Researcher: The target is a DUF177 domain-containing protein from a candidate division KSB1 bacterium.

Target sequence: MLTFQAILEDVAVVKLNFAAIKEGHSCLELDVASVDIDLAEFIEFAYPVHIVHHLDKVSNEIYVKTTLSTSVNLECDVCLDSYKLDLRETIDTILTKDSELVDRGEEEVYLISDSTTEIDITDSIRQSLLLAIPYKKICRENCKGLCPICGVNFNHEQCTCANEKTDSRWEALKNITFENK

Starting minibinder: NRRRRRELEKLLYELRFEYNKFILFASLNGGFYDIFDDPDEAEEFAEEFHEEFKKEFKKEFRELRRELRRSQ

Structure prediction before any mutation:
């Protein structure tokens, strides 16, 4: 049996509302929580997403450029430090009455009618942000990394493993004498 | 349907990071980076490969969104 609260939380929806848009350029701006776009299950996305829609209404089409700004918590691939990365992404969307455009090409295209006042772009926003996380996660430009012997993080600490490894193992080899042939 | 969509999204997201681990593993075992004499050339190739991989994921996500809209 679903609770009333569980039913309300089952749908995460961000809608682009264009009912009051004038011919020409318009701008719509909002903030959403990660839960509102189904990002909460991705632990990296712990911050609000700032959304700005720039709309250009021309005749029977609306061209929408959506800018997304947020931050993510990541782990450095080199030194394992936790760090915060700012993300800025852009989505281009076309709203059209021409049904022949909707299923072709590589553009994000929505079919609208005279009665359409909004479209749901939640999936487009979420997926754009998921793809925005870089494949190389490096905390800083000149990350010093970890000691391969003891694992200390050279960005914060120093160790003596280089001296110990160099001096002890090399000196032991230098003192080896061959008494047999 | 939304549940299956979300499961696919999570799979593709995690697959991208497993792919990065695979590239690193291949490099350490005399793989991908041993083909190139110049480390900068190897890095440039890896970056281009990852951009193509991202482009393919973007395409798959777009097709999933189109299919969902058709079913409504």
């Amino acid at each position: 049996m679903l609770t009333f609260q569980a039913i309300l939380e089952d749908v995460a929806v961000v809608k682009l509302n264009f009912a009051a848009i004038k011919e020409g350029h318009s701008c719509l701006e909002l903030d959403v929580a990660s839960v509102d776009i189904d990002l909460a299950e991705f632990i990296e996305f712990a911050y609000p997403v700032h959304i700005v829609h720039h709309l250009d209404k021309v005749s029977n089409e609306i061209y929408v450029k959506t800018t997304l700004s947020t931050s993510v918590n990541l782990e450095c691939d080199v030194c394992l430090d936790s760090y915060k990365l700012d993300l800025r992404e852009t989505i281009d969307t076309i709203l059209t009455k021409d049904s022949e455009l909707v299923d072709r090409g590589e553009e994000e295209v929505y079919l609208i009618s005279d009665s359409t006042t909004e479209i749901d772009i939640t999936d487009s926003i979420r997926q754009s942000l998921l793809l925005a996380i870089p494949y190389k996660k490096i905390c800083r430009e000149n990350c010093k990394g970890l000691c391969p012997i003891c694992g200390v993080n050279f960005n914060h600490e120093q160790c003596t493993c280089a001296n110990e490894k160099t001096d002890s193992r090399w000196e032991a080899l230098k003192n080896i004498t061959f008494e047999n042939k | 349907n939304r549940r299956r969509r979300r499961e696919l999204e999570k799979l593709l997201y995690e697959l991208r990071f497993e792919y990065n681990k695979f590239i690193l593993f291949a490099s350490l075992n005399g793989g991908f980076y041993d083909i190139f004499d110049d480390p900068d050339e190897a890095e440039e190739f890896a970056e281009e490969f990852h951009e193509e991989f991202k482009k393919e994921f973007k395409k798959e996500f777009r097709e999933l969104r189109r299919e969902l809209r058709r079913s409504q």

Modeller: Every structure and binding outcome here is computed by a model, not measured.

Researcher: Do the binder swaps Asn20Ile and Ala46Glu improve or worsen binding?

Modeller: They greatly worsen predicted binding. Asn20 rests against the target's Tyr135, while Ala46 has no lasting contact. The candidate has no reliable bound structure, so its new contacts are unknown and either swap could be responsible. The starting design remains the parent sequence.

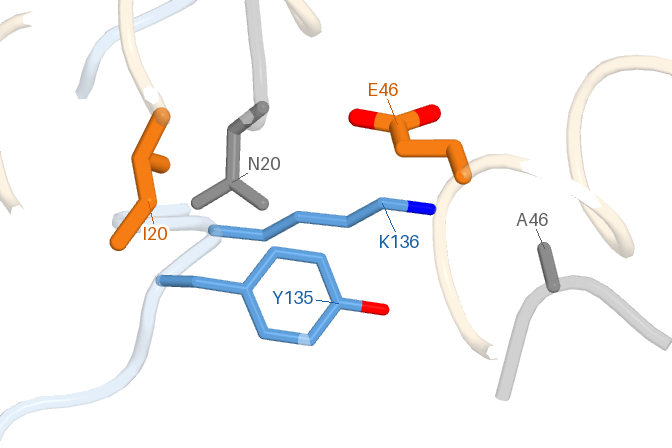
Asn20Ile and Ala46Glu with target Tyr135 and Lys136, showing old side chains in gray, new ones in orange and target residues in blue. Here and below, any dashes link polar atoms that lie close in one sampled model; the text follows the consensus of the predictions, so the two can differ.

Researcher: Is the binder worse after Arg69Met than the parent sequence?

Modeller: Yes, it is predicted to bind worse. Arg69 forms a salt bridge with target Glu108 and both touches and hydrogen-bonds to Tyr110. Methionine's placement is uncertain, but it lacks arginine's charge and hydrogen-bond donors, which probably explains the loss.

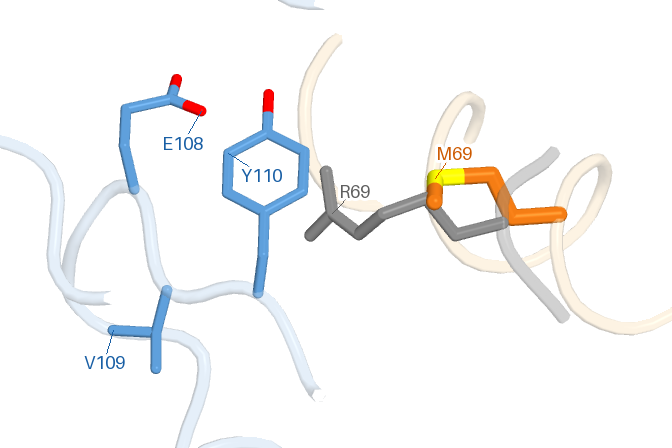
Arg69Met with target Glu108, Val109 and Tyr110.

Researcher: Are Glu9Met and His50Arg tolerated without loss of affinity?

Modeller: No, predicted affinity falls sharply. Glu9 pairs with the target's Arg126 and hydrogen-bonds to Gln127, while His50 lies against target Tyr135. Methionine cannot form that ion pair, and arginine may fit the tyrosine poorly. The candidate does not separate these possibilities.

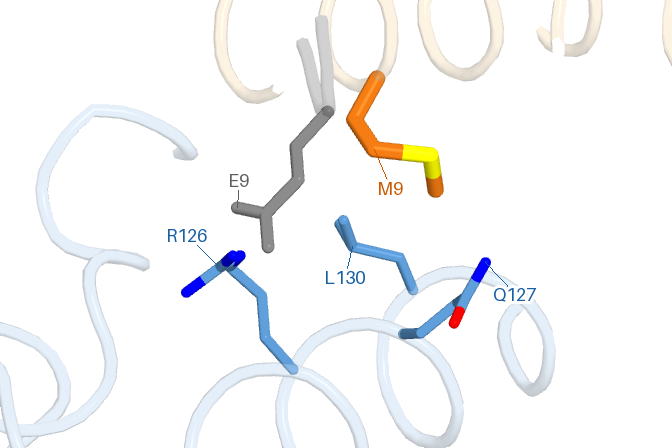
Glu9Met with target Arg126, Gln127 and Leu130.

Researcher: Would Tyr13Phe with Arg65Ile make binding worse or better?

Modeller: Worse, in the prediction. Tyr13 sits against target Phe42, Leu130 and Ile133 and hydrogen-bonds to Glu44. Arg65 makes a salt bridge to target Glu108 and a hydrogen bond to Gln127. The new arrangement is unresolved, but losing either the tyrosine hydroxyl or the arginine's charged tip could be costly.

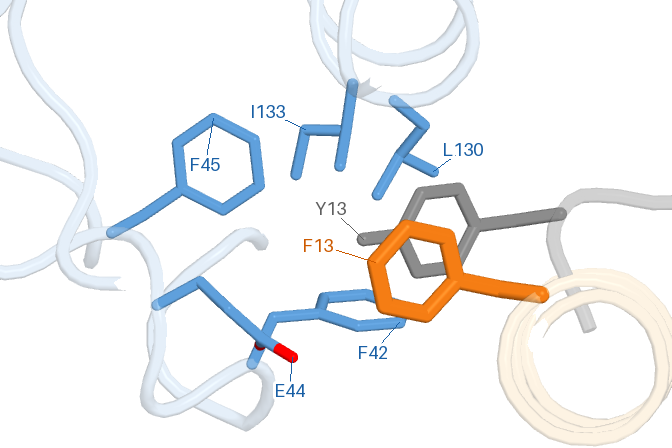
Tyr13Phe with target Phe42, Glu44, Phe45, Leu130 and Ile133.

Researcher: For Glu43Lys, in which direction does binding change, if any?

Modeller: Downward: modelled binding deteriorates. Glu43, in the binder's third helix, forms a salt bridge with target Lys136. No dependable complex emerges for the candidate, but reversing the charge plausibly puts repulsion where there was attraction.

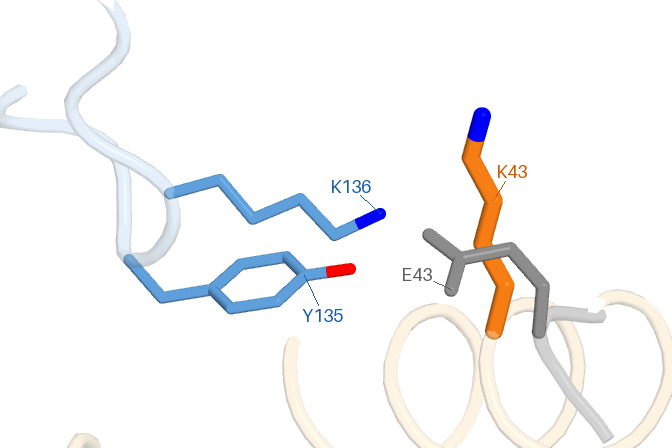
Glu43Lys overlaid on the parent's pose, with target Tyr135 and Lys136.

Researcher: After Arg6Val and Arg66Ile, does the binder bind more or less avidly?

Modeller: Less avidly, the model suggests. Arg6 pairs with the target's acidic Asp38 and Glu41, and Arg66 hydrogen-bonds to the backbone of a target loop at Arg104, Gly105 and Glu107. Branched hydrocarbons can do neither job, so either swap may contribute.

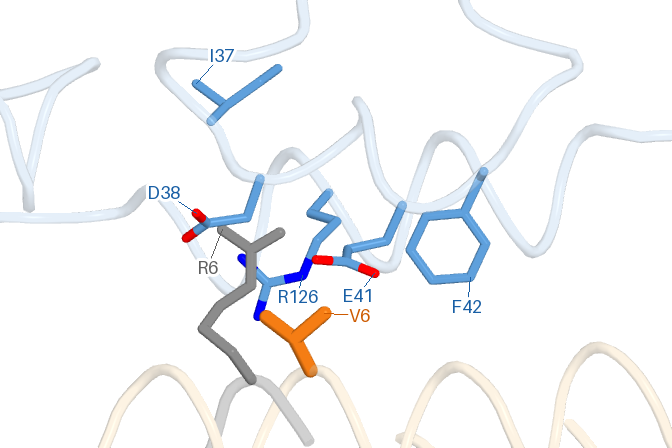
Arg6Val with target Asp38, Glu41, Phe42 and Arg126.

Researcher: Can you tell me whether Arg62Asn improves or worsens binding?

Modeller: It worsens computed binding. Arg62 lies against target Glu106 and hydrogen-bonds to its backbone. Asparagine can also donate hydrogen bonds but may be too short to reach the loop, although its actual placement is unclear.

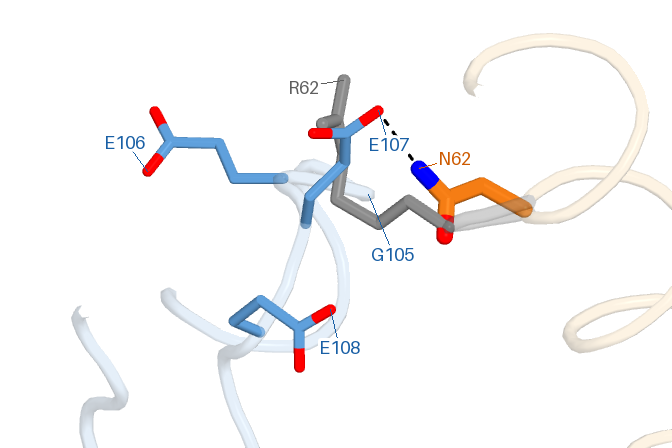
Arg62Asn with target Gly105, Glu106, Glu107 and Glu108.

Researcher: Is the candidate with Arg6Ser and Phe61Val a worse binder than the parent sequence?

Modeller: Yes, it is expected to bind worse. Serine cannot reproduce Arg6's salt bridges to target Asp38 and Glu41. Phe61 covers target Gln127 and Leu131, and valine is shorter and less suited to a helix. Either change might matter.

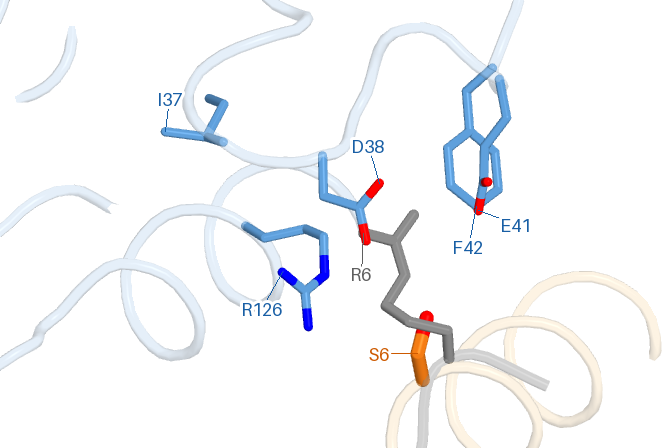
Arg6Ser with target Asp38, Glu41, Phe42 and Arg126.

Researcher: Is Glu9Arg tolerated without loss of affinity?

Modeller: No, the predicted loss is large. Although Glu9 sits near the like-charged target Asp123, it bonds with the target's Arg126 and Gln127. The candidate finds no convincing pose; a likely reason is that arginine both removes the salt bridge and repels Arg126.

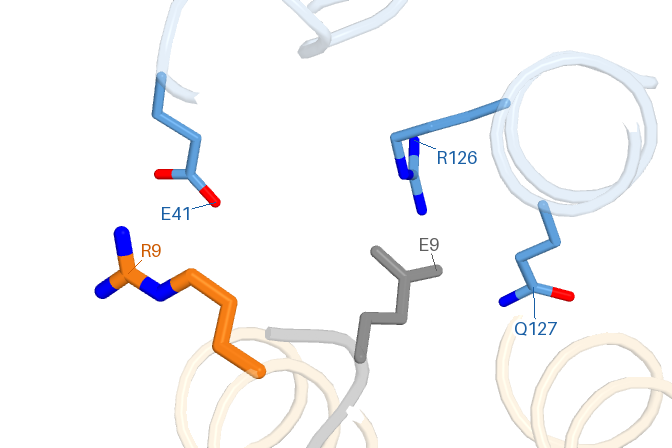
Glu9Arg overlaid on the parent's pose, with target Glu41, Arg126 and Gln127.

Researcher: Hypothetically, would Arg2Gln and Arg62Leu make binding worse or better?

Modeller: Much worse, as modelled. Arg2 has no steady partner, whereas Arg62 donates a hydrogen bond to the backbone of target Glu106, which leucine cannot do. That fits the Arg62Asn result, but a contribution from Arg2Gln cannot be excluded.

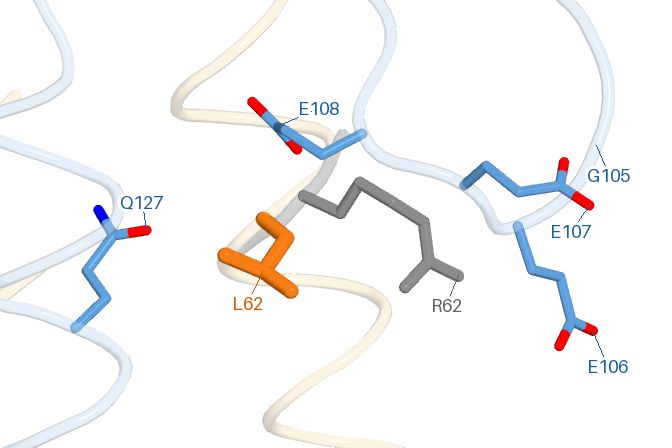
Arg62Leu overlaid on the parent's pose, with target Gly105 through Glu108 and Gln127.

Researcher: Which way does binding move with Phe61Asn and Arg66His?

Modeller: Downward, according to the prediction. Asparagine offers much less nonpolar surface than Phe61 presents to target Gln127 and Leu131. Histidine is shorter than Arg66 and mostly neutral, so it may miss the target's loop backbone. Without a trustworthy complex, both explanations remain guesses.

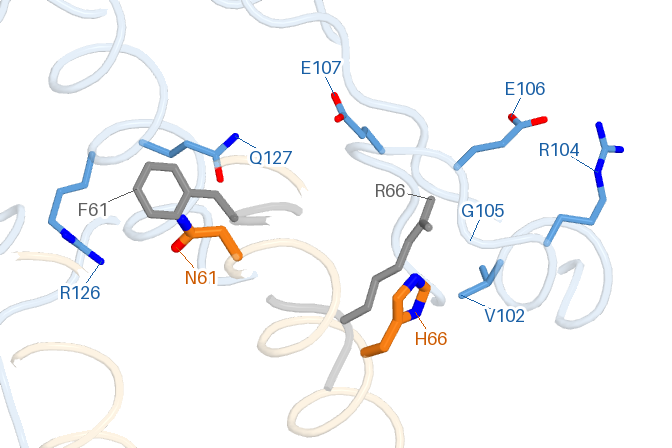
Phe61Asn and Arg66His with target Arg104 through Glu107, Arg126 and Gln127.

Researcher: After Glu47Met, does the binder hold the target more or less avidly?

Modeller: Less avidly, the model indicates. Glu47 only grazes target Tyr135 and Lys136, and methionine cannot be placed reliably, so the contacts do not explain this well. Lost attraction to Lys136 is one possibility. The parent sequence is still the starting design.

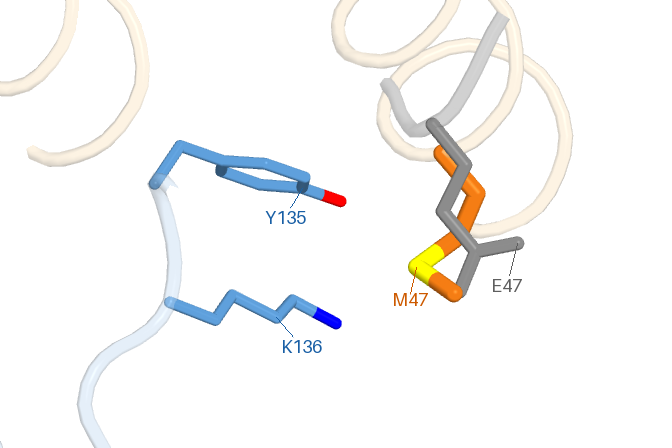
Glu47Met overlaid on the parent's pose, with target Tyr135 and Lys136.

Researcher: Does Arg5Leu improve or worsen binding?

Modeller: It greatly improves predicted binding, and this candidate becomes the parent sequence. Arg5, in the first helix, has no persistent contact, whereas leucine settles against target Asp123. The binder also shifts: its Arg2 gains a salt bridge with Asp123, despite approaching the target's Arg126, and its Leu12 meets target Leu130.

Some packing is lost, between binder Arg6, Tyr13 and Phe57 and target Asp38, Leu130 and Leu131, respectively. Replacing a spare positive charge with a helix-friendly hydrocarbon may let the binder sit more comfortably along the target's helix.

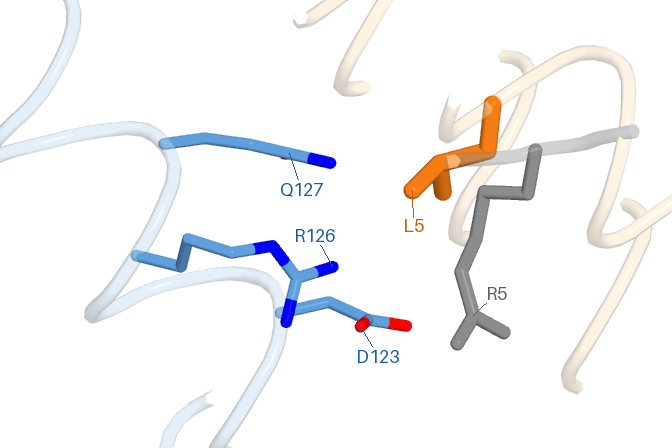
Arg5Leu with target Asp123, Arg126 and Gln127.

Researcher: Is the binder worse after Glu9Met and Arg66His than this parent sequence?

Modeller: Yes, far worse in the prediction, so neither swap is kept. Glu9 bonds with target Arg126 and Gln127, while Arg66 holds the target's loop backbone and now pairs with its Asp103. The new contacts are uncertain, but losing these polar links is a plausible cause. Neither swap appears alone, so their shares are unknown.

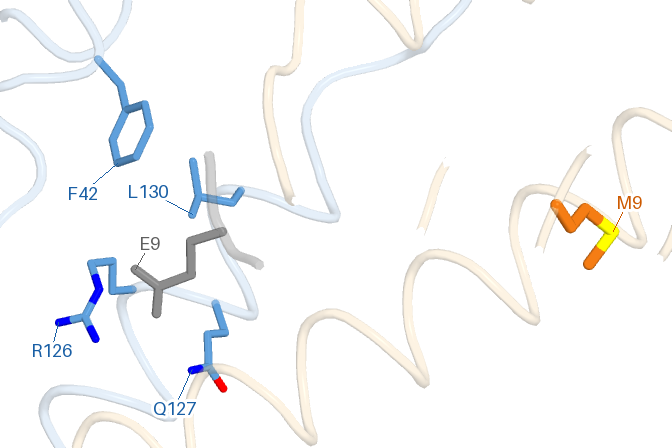
Glu9Met overlaid on the parent's pose, with target Phe42, Arg126, Gln127 and Leu130.

Researcher: Are Lys10Arg and Arg16Ile tolerated without loss of affinity?

Modeller: Yes, predicted affinity even improves, and both join the parent sequence. Arg10 keeps the lysine's contact with target Phe42 and adds a salt bridge to Glu41. Ile16 gives up the arginine's hydrogen bond to the backbone of target Ile133 and its contact with Pro134, but still touches Ile133 and retains a backbone hydrogen bond to Lys137.

Meanwhile, binder Lys54 gains a hydrogen bond to the Ile133 backbone. The benefit could come from the new ion pair, a better nonpolar match at Ile133, or both.

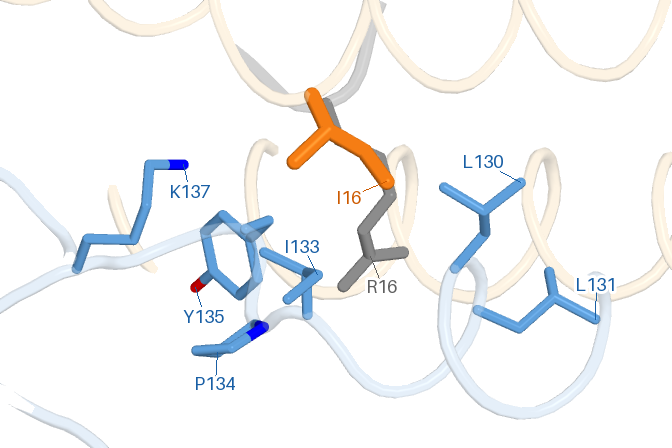
Arg16Ile with target Leu130, Leu131, Ile133, Pro134, Tyr135 and Lys137.

Researcher: Would Tyr19His and Phe61Leu make binding worse or better?

Modeller: Better, as computed, and both are carried forward. Tyr19, in the second helix, has no regular partner, but histidine lies against target Tyr135. Leu61 keeps the phenylalanine's contact with target Gln127 while letting go of Leu131, so a ring seems dispensable there.

Elsewhere, binder Tyr13, Phe17 and Glu43 gain packing against target Leu130, Phe45 and Tyr135, respectively. Glu9 loses touch with target Leu130, and Glu43 loses its salt bridge to Lys136. Fuller coverage of Tyr135 may help, but neither swap can take sole credit.

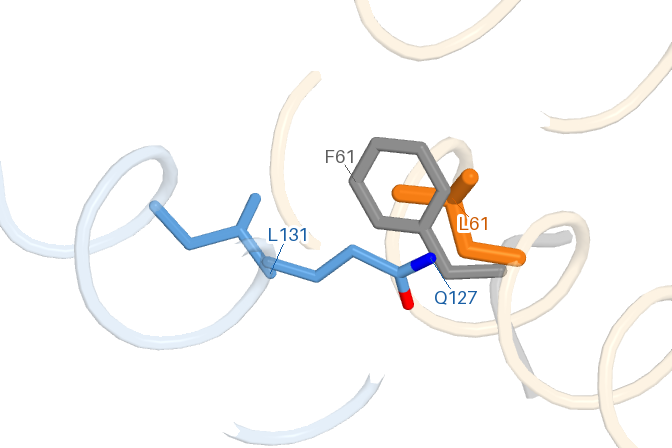
Phe61Leu with target Gln127 and Leu131.

Researcher: For Lys55Glu, what is the direction of any change in binding?

Modeller: There is no clear predicted change, so the parent sequence stays. Neither side chain engages the target steadily, which probably explains why this charge reversal matters little. Binder Phe17 loses its contact with target Phe45 at no evident cost.

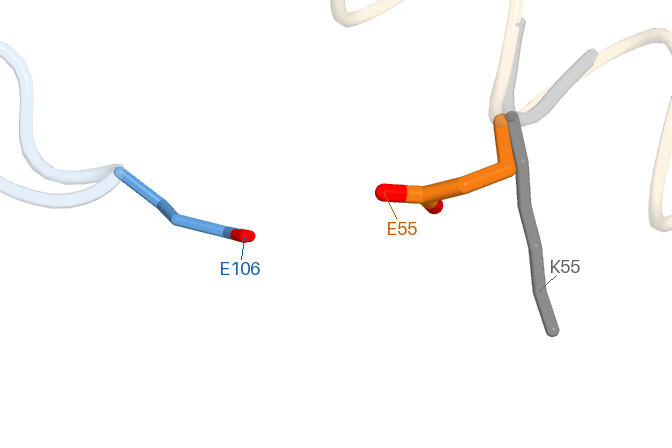
Lys55Glu with target Glu106.

Researcher: Which design comes out best overall?

Modeller: The one carrying Arg5Leu, Lys10Arg, Arg16Ile, Tyr19His and Phe61Leu. It is predicted to bind far better than the start, and its interface is modelled with confidence.

Final sequence: NRRRLRELERLLYELIFEHNKFILFASLNGGFYDIFDDPDEAEEFAEEFHEEFKKEFKKELRELRRELRRSQ

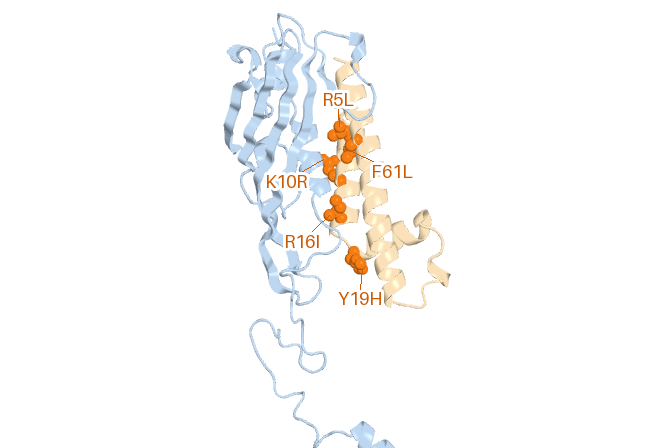
The final complex, with the target pale blue, the binder pale orange and side chains that differ from the start as orange spheres.

Researcher: What does this target want from a binder?

Modeller: The predictions favor nonpolar contacts surrounded by well-matched charges. On the binder's first helix, that means leucine at position 5 against target Asp123, the only swap that helps on its own, and glutamate at 9 facing target Arg126 and Gln127. Binder Arg6 and Arg10 pair with target Glu41, while Leu12, Tyr13, Ile16 and Phe17 cover the target's hydrophobic Phe42, Leu130, Leu131 and Ile133.

Around target Tyr135, the favored design places His19, Phe22, Ala46 and His50, along with the acidic Glu43 and Glu47, the latter now pairing with target Lys136. Further along the third helix, leucine suffices at 61, and long, positive hydrogen-bond donors appear to be preferred: Arg62 and Arg66 for the target's loop from Asp103 to Glu107, and Arg65 and Arg69 for its Glu108.

The predictions argue against positive charge at binder positions 9 and 43, methionine at 47, and shorter or nonpolar replacements for arginines 62 and 69. The same seems true of arginines 6, 65 and 66, though that evidence comes only from paired swaps. Positions near the target that lack a steady partner look more promising to change than those already holding a salt bridge.